The target was a type II toxin-antitoxin system RelE/ParE family toxin from Pseudomonadota.

Target sequence: MPRVDLTHDADDDLEKIFDHLARFDAKNAAAKVREIHRELSVLAQSPMIGRPLSGDIRELLIGKRPHGYTARYRYTRGGIVLILSIRSQRQG

Starting antibody Fv, numbered sequentially along each chain: VH: QVQLQQSGAELVKPGASVKLSCKASGYAFNYYRIHWVKQRPGQGLEWIGEILPSLGAANYNQIFEGKATLTVDKSSTTAYLQLSSLTSEDSAVYYCARTDNEEGHLDYWGQGTSVTVSS VL: DIVMTQSPSSLTVTAGEKVTMTCKSSQSLLNKDTGANLLTWYQQIPGQPPKLLIYWASTRHSGVPDRFTGSGSGTDFTLTISSVQAEDLAVYYCQNILSLPLTFGVGTKLELK

The predicted pose of the binder on its target:
Amino acid sequence: MPRVDLTHDADDDLEKIFDHLARFDAKNAAAKVREIHRELSVLAQSPMIGRPLSGDIRELLIGKRPHGYTARYRYTRGGIVLILSIRSQRQG
Amino acid sequence: QVQLQQSGAELVKPGASVKLSCKASGYAFNYYRIHWVKQRPGQGLEWIGEILPSLGAANYNQIFEGKATLTVDKSSTTAYLQLSSLTSEDSAVYYCARTDNEEGHLDYWGQGTSVTVSS
Amino acid sequence: DIVMTQSPSSLTVTAGEKVTMTCKSSQSLLNKDTGANLLTWYQQIPGQPPKLLIYWASTRHSGVPDRFTGSGSGTDFTLTISSVQAEDLAVYYCQNILSLPLTFGVGTKLELK
Repeated sequence: MPRVDLTHDADDDLEKIFDHLARFDAKNAAAKVREIHRELSVLAQSPMIGRPLSGDIRELLIGKRPHGYTARYRYTRGGIVLILSIRSQRQG
Repeated sequence: QVQLQQSGAELVKPGASVKLSCKASGYAFNYYRIHWVKQRPGQGLEWIGEILPSLGAANYNQIFEGKATLTVDKSSTTAYLQLSSLTSEDSAVYYCARTDNEEGHLDYWGQGTSVTVSS
Repeated sequence: DIVMTQSPSSLTVTAGEKVTMTCKSSQSLLNKDTGANLLTWYQQIPGQPPKLLIYWASTRHSGVPDRFTGSGSGTDFTLTISSVQAEDLAVYYCQNILSLPLTFGVGTKLELK
């Protein structure tokens, strides 16, 4: 079973995303969080699918701009997908 | 320095439950997985499962599903292993160990807790 | 589940001899994306918890003497002790860290004459 771990910062980012969306539409917030989790789970099977950025950091696009998200992550030598941040593409 | 301090030996009766503790210090507890490993007297090592404290999410070896329950208390930086419906087969030393989150191996181990199941 | 098969089950040797023991996995432990073989060796001295000896098949953990060498790839791995010393009396375990469950081999017991 592949392991995908969130850093402290990524954990905080996801909470902020949920809280922001829930102020406008709780149903949409829950659906979007499920979409993000689903997309992150793809990295467990295909950790190299994100585009390379700088060093060993990769970027996974979730959904379409400007309404999607960008996850930045590392695939460690020990076989762990470490999620570094999750940002709204509109924050950009 | 990283330390994993396990609770003391347990003498328990068949059919009971027991909850073992593993107190972590010297690192960011929430973001490193804790594993539990069983070793019966004179036998090898068996992987029970792992838990990521930040999410409280556990993965189990299927042979321990229904027997073992992994939990954490983030405020006390303590991981727990609960064993239910104890039989003599559960008499063993139980270790906790930490995963290095870059390298994937078990780099720090607790001293072990002996559980003896007898009537 | 990945089955880890260690051989031999025990070894009795004279101090100073070279010792070789093997670990075979039922599936490759090569992470094709990183090139690392996700196989770990532990040493367990009687009465002590296991301790990390070698990771990624061939990288010695800090403080491990040079006489310990890990080698191999894919499904076939070897732990070699070039000149066995008295303190090496232990059981040696390999572990799959590629995929859950993170299974151990049954161990190789090293004894001295």

Nothing was measured; all structures and effects on binding were predicted by a model.

The first mutant changed heavy threonine 99 to phenylalanine and light threonine 34 to isoleucine. Heavy Thr99 had only grazed target Arg3, while light Thr34 lay against target Tyr75 and Arg77. With both mutations applied, binding was predicted to strengthen, and this mutant became the parent. Heavy Phe99 and Asn101 now met target Ile80, and light Ile34 kept the threonine's partners. Covering the nonpolar Ile80 may have helped, although neither mutation was tested alone.

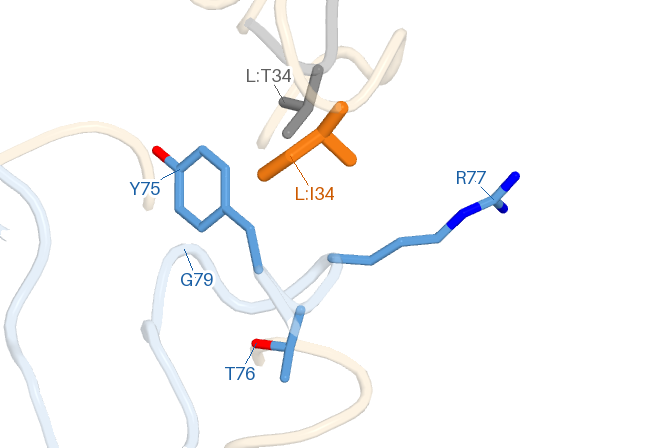
Light threonine 34 (gray) to isoleucine (orange), beside target Tyr75, Thr76 and Arg77 (blue). Only one of the repeated predictions is pictured each time, with dashes for its possible hydrogen bonds; the text goes by what most predictions agree on, which may be fewer bonds.

Heavy arginine 33, which formed a salt bridge with target Asp5 and rested against target Arg3 despite their like charges, was changed to lysine. In silico, affinity fell sharply, and the parent was kept. The lysine could not be placed reliably. Since the charge was conserved, the site probably depended on the reach and hydrogen-bonding geometry of arginine's flat guanidinium group.

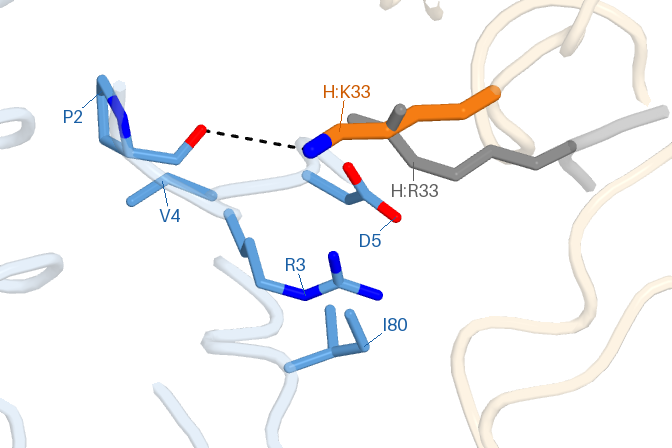
Heavy arginine 33 to lysine, with target Arg3, Asp5 and Ile80.

Heavy tyrosine 31 to phenylalanine was paired with heavy glycine 104 to arginine. The tyrosine had contacted target Thr7 and His8 and hydrogen-bonded to Asp11; the glycine had just reached target Gly78. The pair was modelled as strongly affinity-reducing and was dropped. No dependable structure emerged to distinguish loss of the hydroxyl from crowding by the arginine.

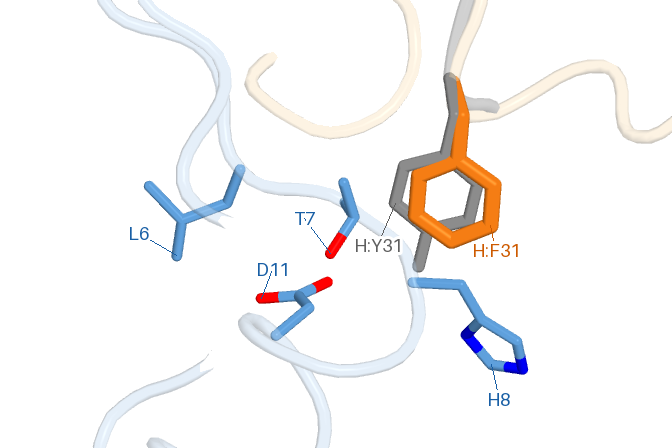
Heavy tyrosine 31 to phenylalanine, overlaid on the parent's pose, with target Thr7, His8 and Asp11.

The next mutant changed heavy leucine 52 to asparagine and heavy asparagine 101 to tyrosine. Heavy Leu52 had leaned on target Asp5, while heavy Asn101 touched target Ile80 and bonded through its backbone to target Thr76. With these mutations, binding was expected to weaken greatly, and the parent stood. Heavy Asn52 hydrogen-bonded to target Asp5, and heavy Tyr101 added target Gly78 and Leu82, but heavy Arg33 lost its packing against target Arg3. The new contacts apparently did not repay the disturbed packing.

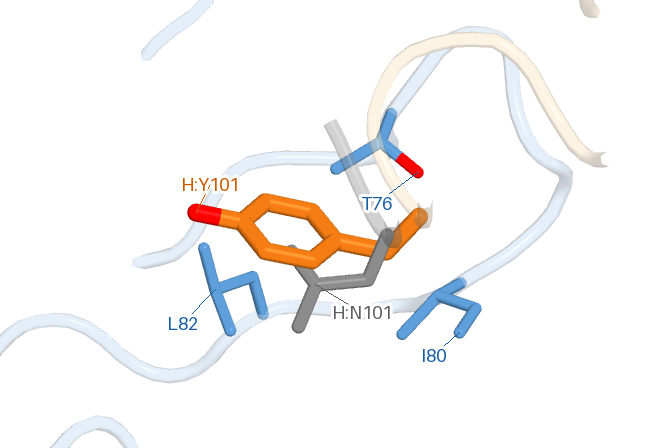
Heavy asparagine 101 to tyrosine, with target Thr76, Ile80 and Leu82.

Heavy tyrosine 31 to phenylalanine, at the contact with target Thr7, His8 and Asp11, was then combined with heavy glycine 104 to serine, near target Gly78. Computed affinity dropped steeply, and the mutant was discarded. Its binding geometry was uncertain, leaving either the missing hydroxyl or the lost glycine as a possible cause.

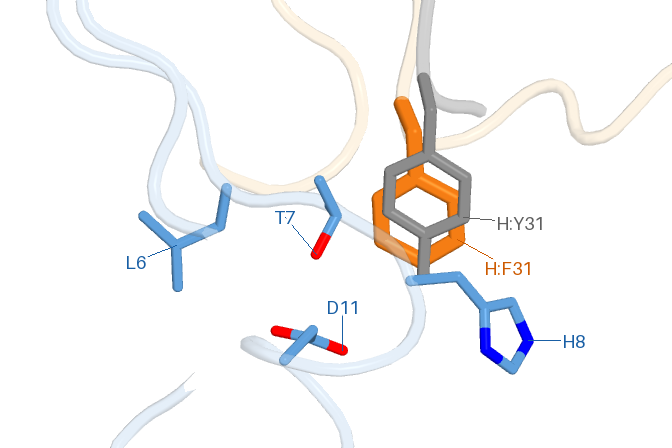
Heavy tyrosine 31 to phenylalanine, with target Leu6, Thr7, His8 and Asp11.

Light asparagine 31 to tryptophan was made alongside light aspartate 33 to methionine. The asparagine had hydrogen-bonded to target Tyr75, and the aspartate had lain against target Met48 and Tyr75. The change was predicted to be severely affinity-reducing and was not retained. Neither new side chain could be positioned with confidence; added bulk and loss of the hydrogen bond were both plausible causes.

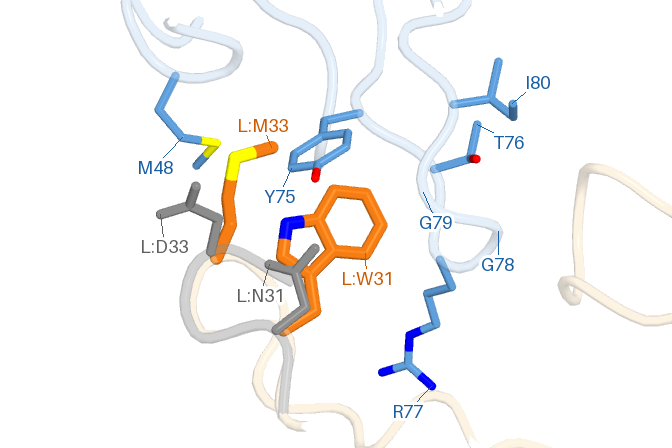
Light asparagine 31 to tryptophan and aspartate 33 to methionine, overlaid on the parent's pose, with target Met48 and Tyr75.

Heavy tyrosine 31 to phenylalanine was next made alone, keeping the ring that met target Thr7 and His8 but removing the hydroxyl that bonded to Asp11. Binding was predicted to persist essentially unchanged, and the parent remained. Heavy Phe31 lay against all three residues. The hydroxyl thus seemed dispensable, implicating the replacement of heavy Gly104 in both earlier pairings, perhaps because that loop needed glycine's flexibility or small size.

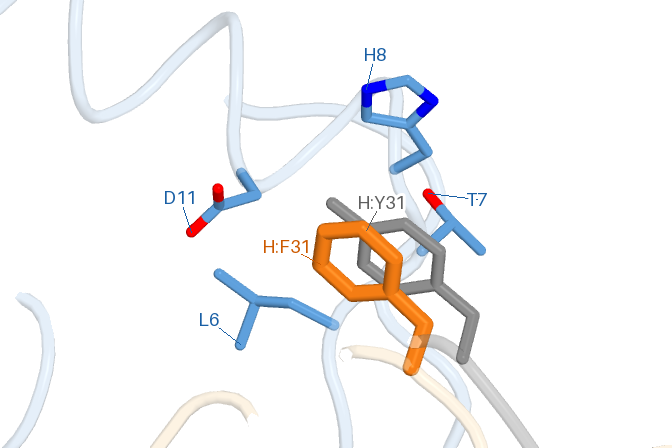
Heavy tyrosine 31 to phenylalanine, beside target Thr7, His8 and Asp11.

Light isoleucine 34, which rested on target Tyr75 and Arg77, was changed to glutamate. In silico, affinity hardly moved, and isoleucine was kept. Light Glu34 touched the same residues without forming a salt bridge to target Arg77, suggesting that this position supplied packing with little regard to polarity.

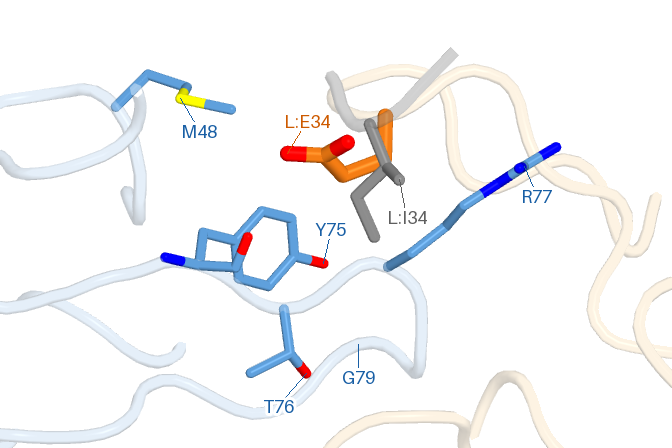
Light isoleucine 34 to glutamate, with target Met48, Tyr75 and Arg77.

Heavy glutamate 103 to arginine was combined with light leucine 100 to aspartate. The glutamate had skirted target Arg77 and Gly78, and the leucine had pressed against target Arg3. The pair was computed to be affinity-reducing and was set aside. Light Asp100 formed a salt bridge with target Arg3, heavy Arg103 stayed peripheral, and heavy Leu52 lost its packing against target Asp5. The bridge may not have offset the cost of desolvating aspartate or of placing positive charge near target Arg77.

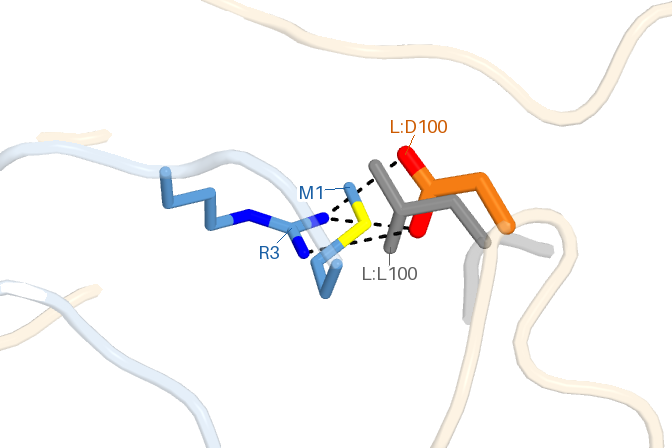
Light leucine 100 to aspartate, with target Met1 and Arg3.

Light alanine 36, which had no consistent target contact in the parent, was changed to threonine. With this mutation, binding was predicted to strengthen greatly, and the mutant became the parent. Light Thr36 hydrogen-bonded to the backbone of target Arg77, and light Leu38 settled against target Gly78. The added hydroxyl probably anchored the light chain to this target loop.

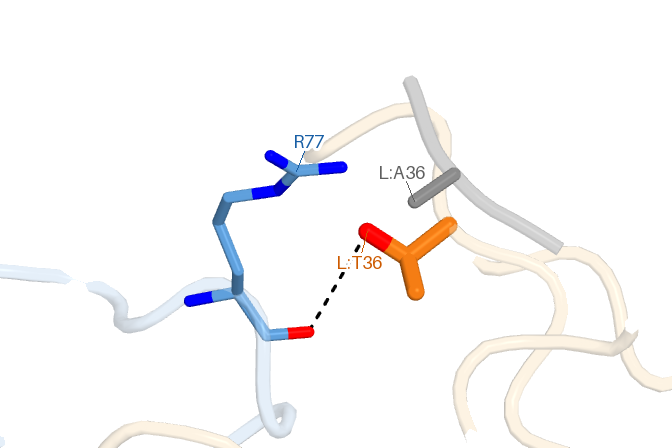
Light alanine 36 to threonine, with target Arg77.

Heavy arginine 33 to asparagine accompanied heavy asparagine 101 to leucine. The former position had engaged target Arg3 and Asp5, and the latter target Thr76 and Ile80. Modelled affinity was much lower, and neither mutation was kept. Heavy Leu101 preserved its position's contacts, but heavy Asn33 offered target Asp5 only a hydrogen bond, and heavy Tyr31 lost target Thr7 and Asp11. The missing salt bridge was the likelier cause, consistent with the lysine result.

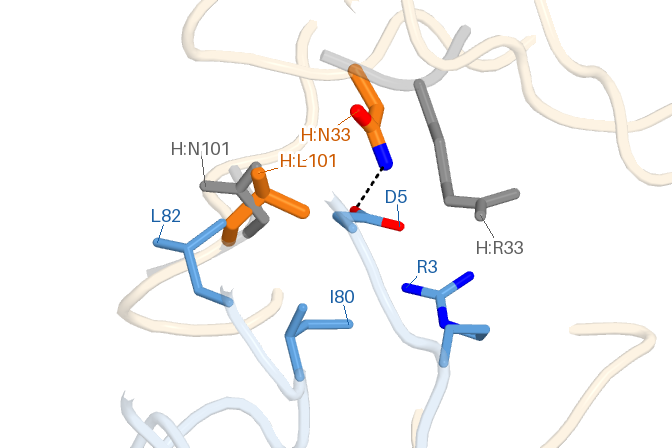
Heavy arginine 33 to asparagine and asparagine 101 to leucine, with target Arg3, Asp5, Ile80 and Leu82.

Heavy leucine 52 to histidine was paired with light isoleucine 34 to leucine. In this parent, heavy Leu52 only brushed target Asp5, while light Ile34 contacted target Tyr75 and Arg77. The change was predicted to be roughly affinity-neutral, so the parent stayed. Heavy His52 lay against target Asp5, and light Leu34 added target Thr76. Both replacements apparently filled the space about as well as their predecessors.

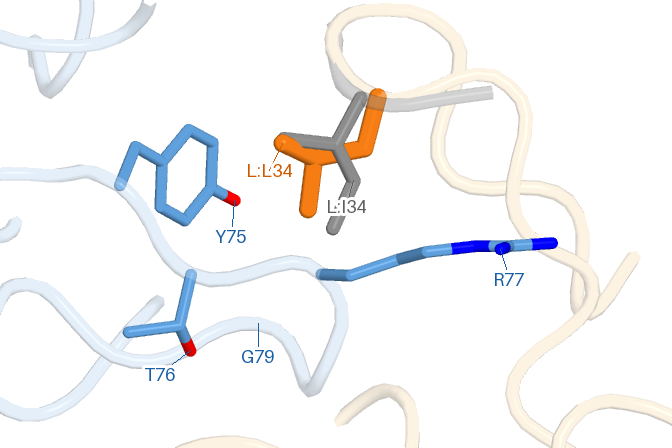
Light isoleucine 34 to leucine, with target Tyr75, Thr76 and Arg77.

Another mutant changed heavy arginine 33 to tryptophan and heavy glutamate 102 to aspartate. The original residues had formed salt bridges with target Asp5 and Arg74, respectively, and the glutamate's backbone had bonded to that of target Gly78. With both mutations, binding was expected to weaken severely, and the parent was retained. No reliable arrangement was found. Removing one charge and shortening the other's reach may have compromised both bridges.

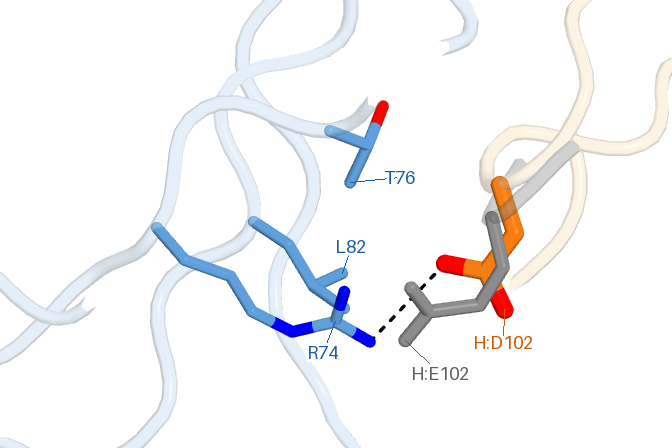
Heavy glutamate 102 to aspartate, with target Arg74, Thr76 and Leu82.

Heavy serine 54 to valine was combined with heavy asparagine 101 to proline. The serine had lacked a stable partner, while the asparagine met target Thr76 and Ile80. In silico, affinity rose, and this mutant became the parent. Heavy Val54 reached target Leu6 and Asp11, and heavy Pro101 added target Leu82 while preserving the earlier contacts. Wider nonpolar contact and a stiffer loop could each have contributed.

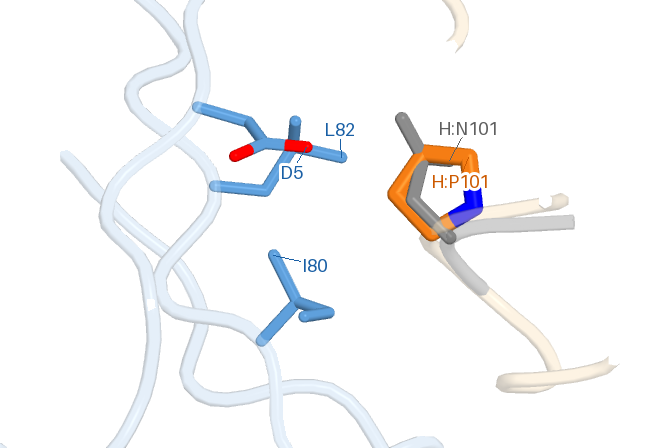
Heavy asparagine 101 to proline, with target Asp5, Ile80 and Leu82.

Heavy leucine 52, again seated against target Asp5, was changed to aspartate. The mutation was modelled as strongly affinity-reducing and was rejected. It brought two carboxylates together, and heavy Tyr31 lost its packing against target Thr7 and His8 and its bond to Asp11. Charge repulsion and the loss of leucine's bulk probably unsettled this side of the interface.

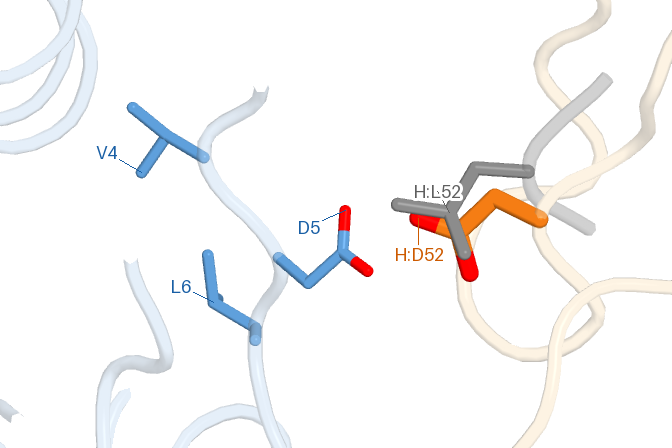
Heavy leucine 52 to aspartate, with target Val4, Asp5 and Leu6.

Heavy tyrosine 31 to asparagine was made with light aspartate 33 to threonine. The tyrosine had covered target Thr7, His8 and Asp11, and the aspartate target Met48 and Tyr75. With these mutations, binding was predicted to weaken, and the parent was kept. Light Thr33 retained both partners. Heavy Asn31 bonded to the backbone of target Leu6 and Thr7 and still touched His8, but lost Asp11. Given the tolerance of phenylalanine, the missing ring was a plausible, though not isolated, cause.

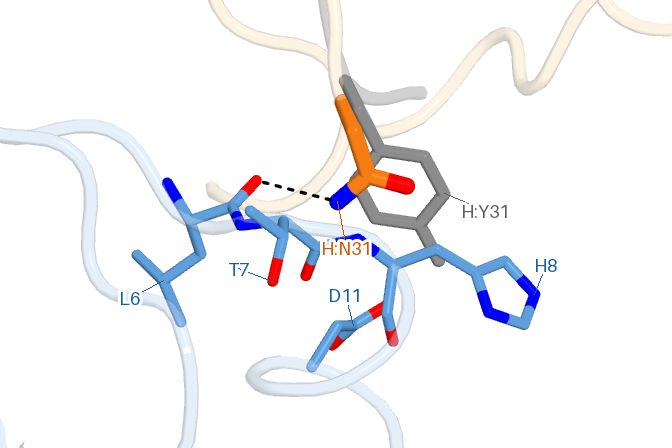
Heavy tyrosine 31 to asparagine, with target Leu6, Thr7, His8 and Asp11.

Light isoleucine 97, in marginal contact with target Gly78, was changed to methionine. Computed affinity stayed about the same, and the mutation was not carried forward. Light Met97 made no lasting contact, suggesting that this position contributed little directly.

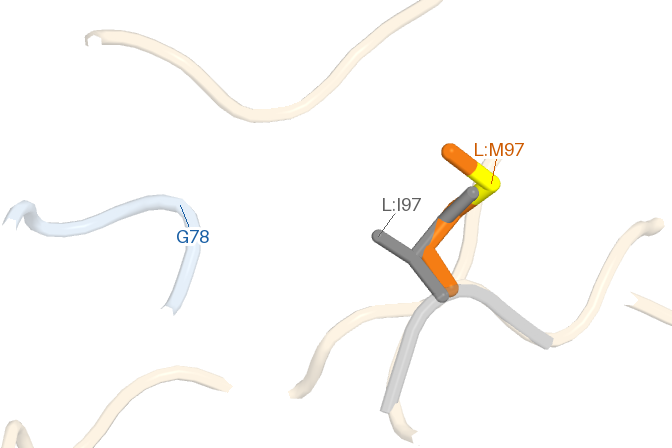
Light isoleucine 97 to methionine, with target Gly78.

Heavy leucine 52 to glycine removed the side chain lying against target Asp5. The change was predicted to be sharply affinity-reducing, and the parent stood. Heavy Gly52 scarcely reached that residue, and heavy Tyr31 lost target His8 and Asp11. As no charge was introduced, bulk here probably supported the neighbouring contacts, consistent with the tolerance of histidine and the losses in mutants carrying asparagine or aspartate.

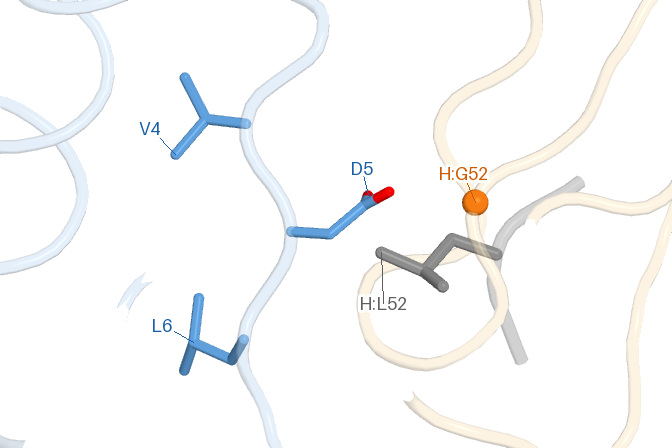
Heavy leucine 52 to glycine, with target Val4, Asp5 and Leu6.

The best design carried heavy Val54, Phe99 and Pro101 with light Ile34 and Thr36. Its interface was modelled with confidence, and it was predicted to bind far better than the starting antibody.

Final sequence: VH: QVQLQQSGAELVKPGASVKLSCKASGYAFNYYRIHWVKQRPGQGLEWIGEILPVLGAANYNQIFEGKATLTVDKSSTTAYLQLSSLTSEDSAVYYCARFDPEEGHLDYWGQGTSVTVSS VL: DIVMTQSPSSLTVTAGEKVTMTCKSSQSLLNKDIGTNLLTWYQQIPGQPPKLLIYWASTRHSGVPDRFTGSGSGTDFTLTISSVQAEDLAVYYCQNILSLPLTFGVGTKLELK

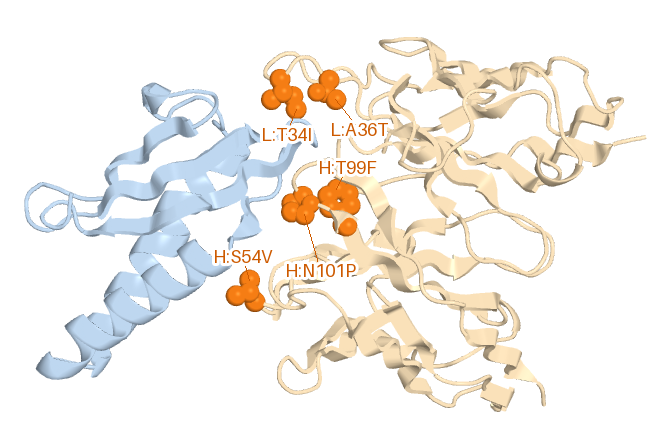
The final complex, with the target in pale blue, the antibody in pale orange and the mutated side chains as orange spheres.

Near the target's amino terminus, the predictions favored heavy Arg33 for the salt bridge to target Asp5, a bulky uncharged residue at heavy 52, and an aromatic ring at heavy 31 over target Thr7, His8 and Asp11. Nonpolar residues, introduced in paired mutations, were favored at heavy 54 against target Leu6 and at heavy 99 and 101 around target Ile80 and Leu82. The clearest single predicted gain came from light Thr36 bonding to the backbone of target Arg77. The favored design also kept salt bridges from heavy Glu50 to target Arg3 and heavy Glu102 to target Arg74, and the hydrogen bond from light Asn31 to target Tyr75. Light 34 and 97 tolerated the substitutions tried. The predictions argued against replacing heavy Arg33 or Gly104, placing a small or acidic residue at heavy 52, enlarging light 31 and 33 together, or trading established packing for a new polar bond.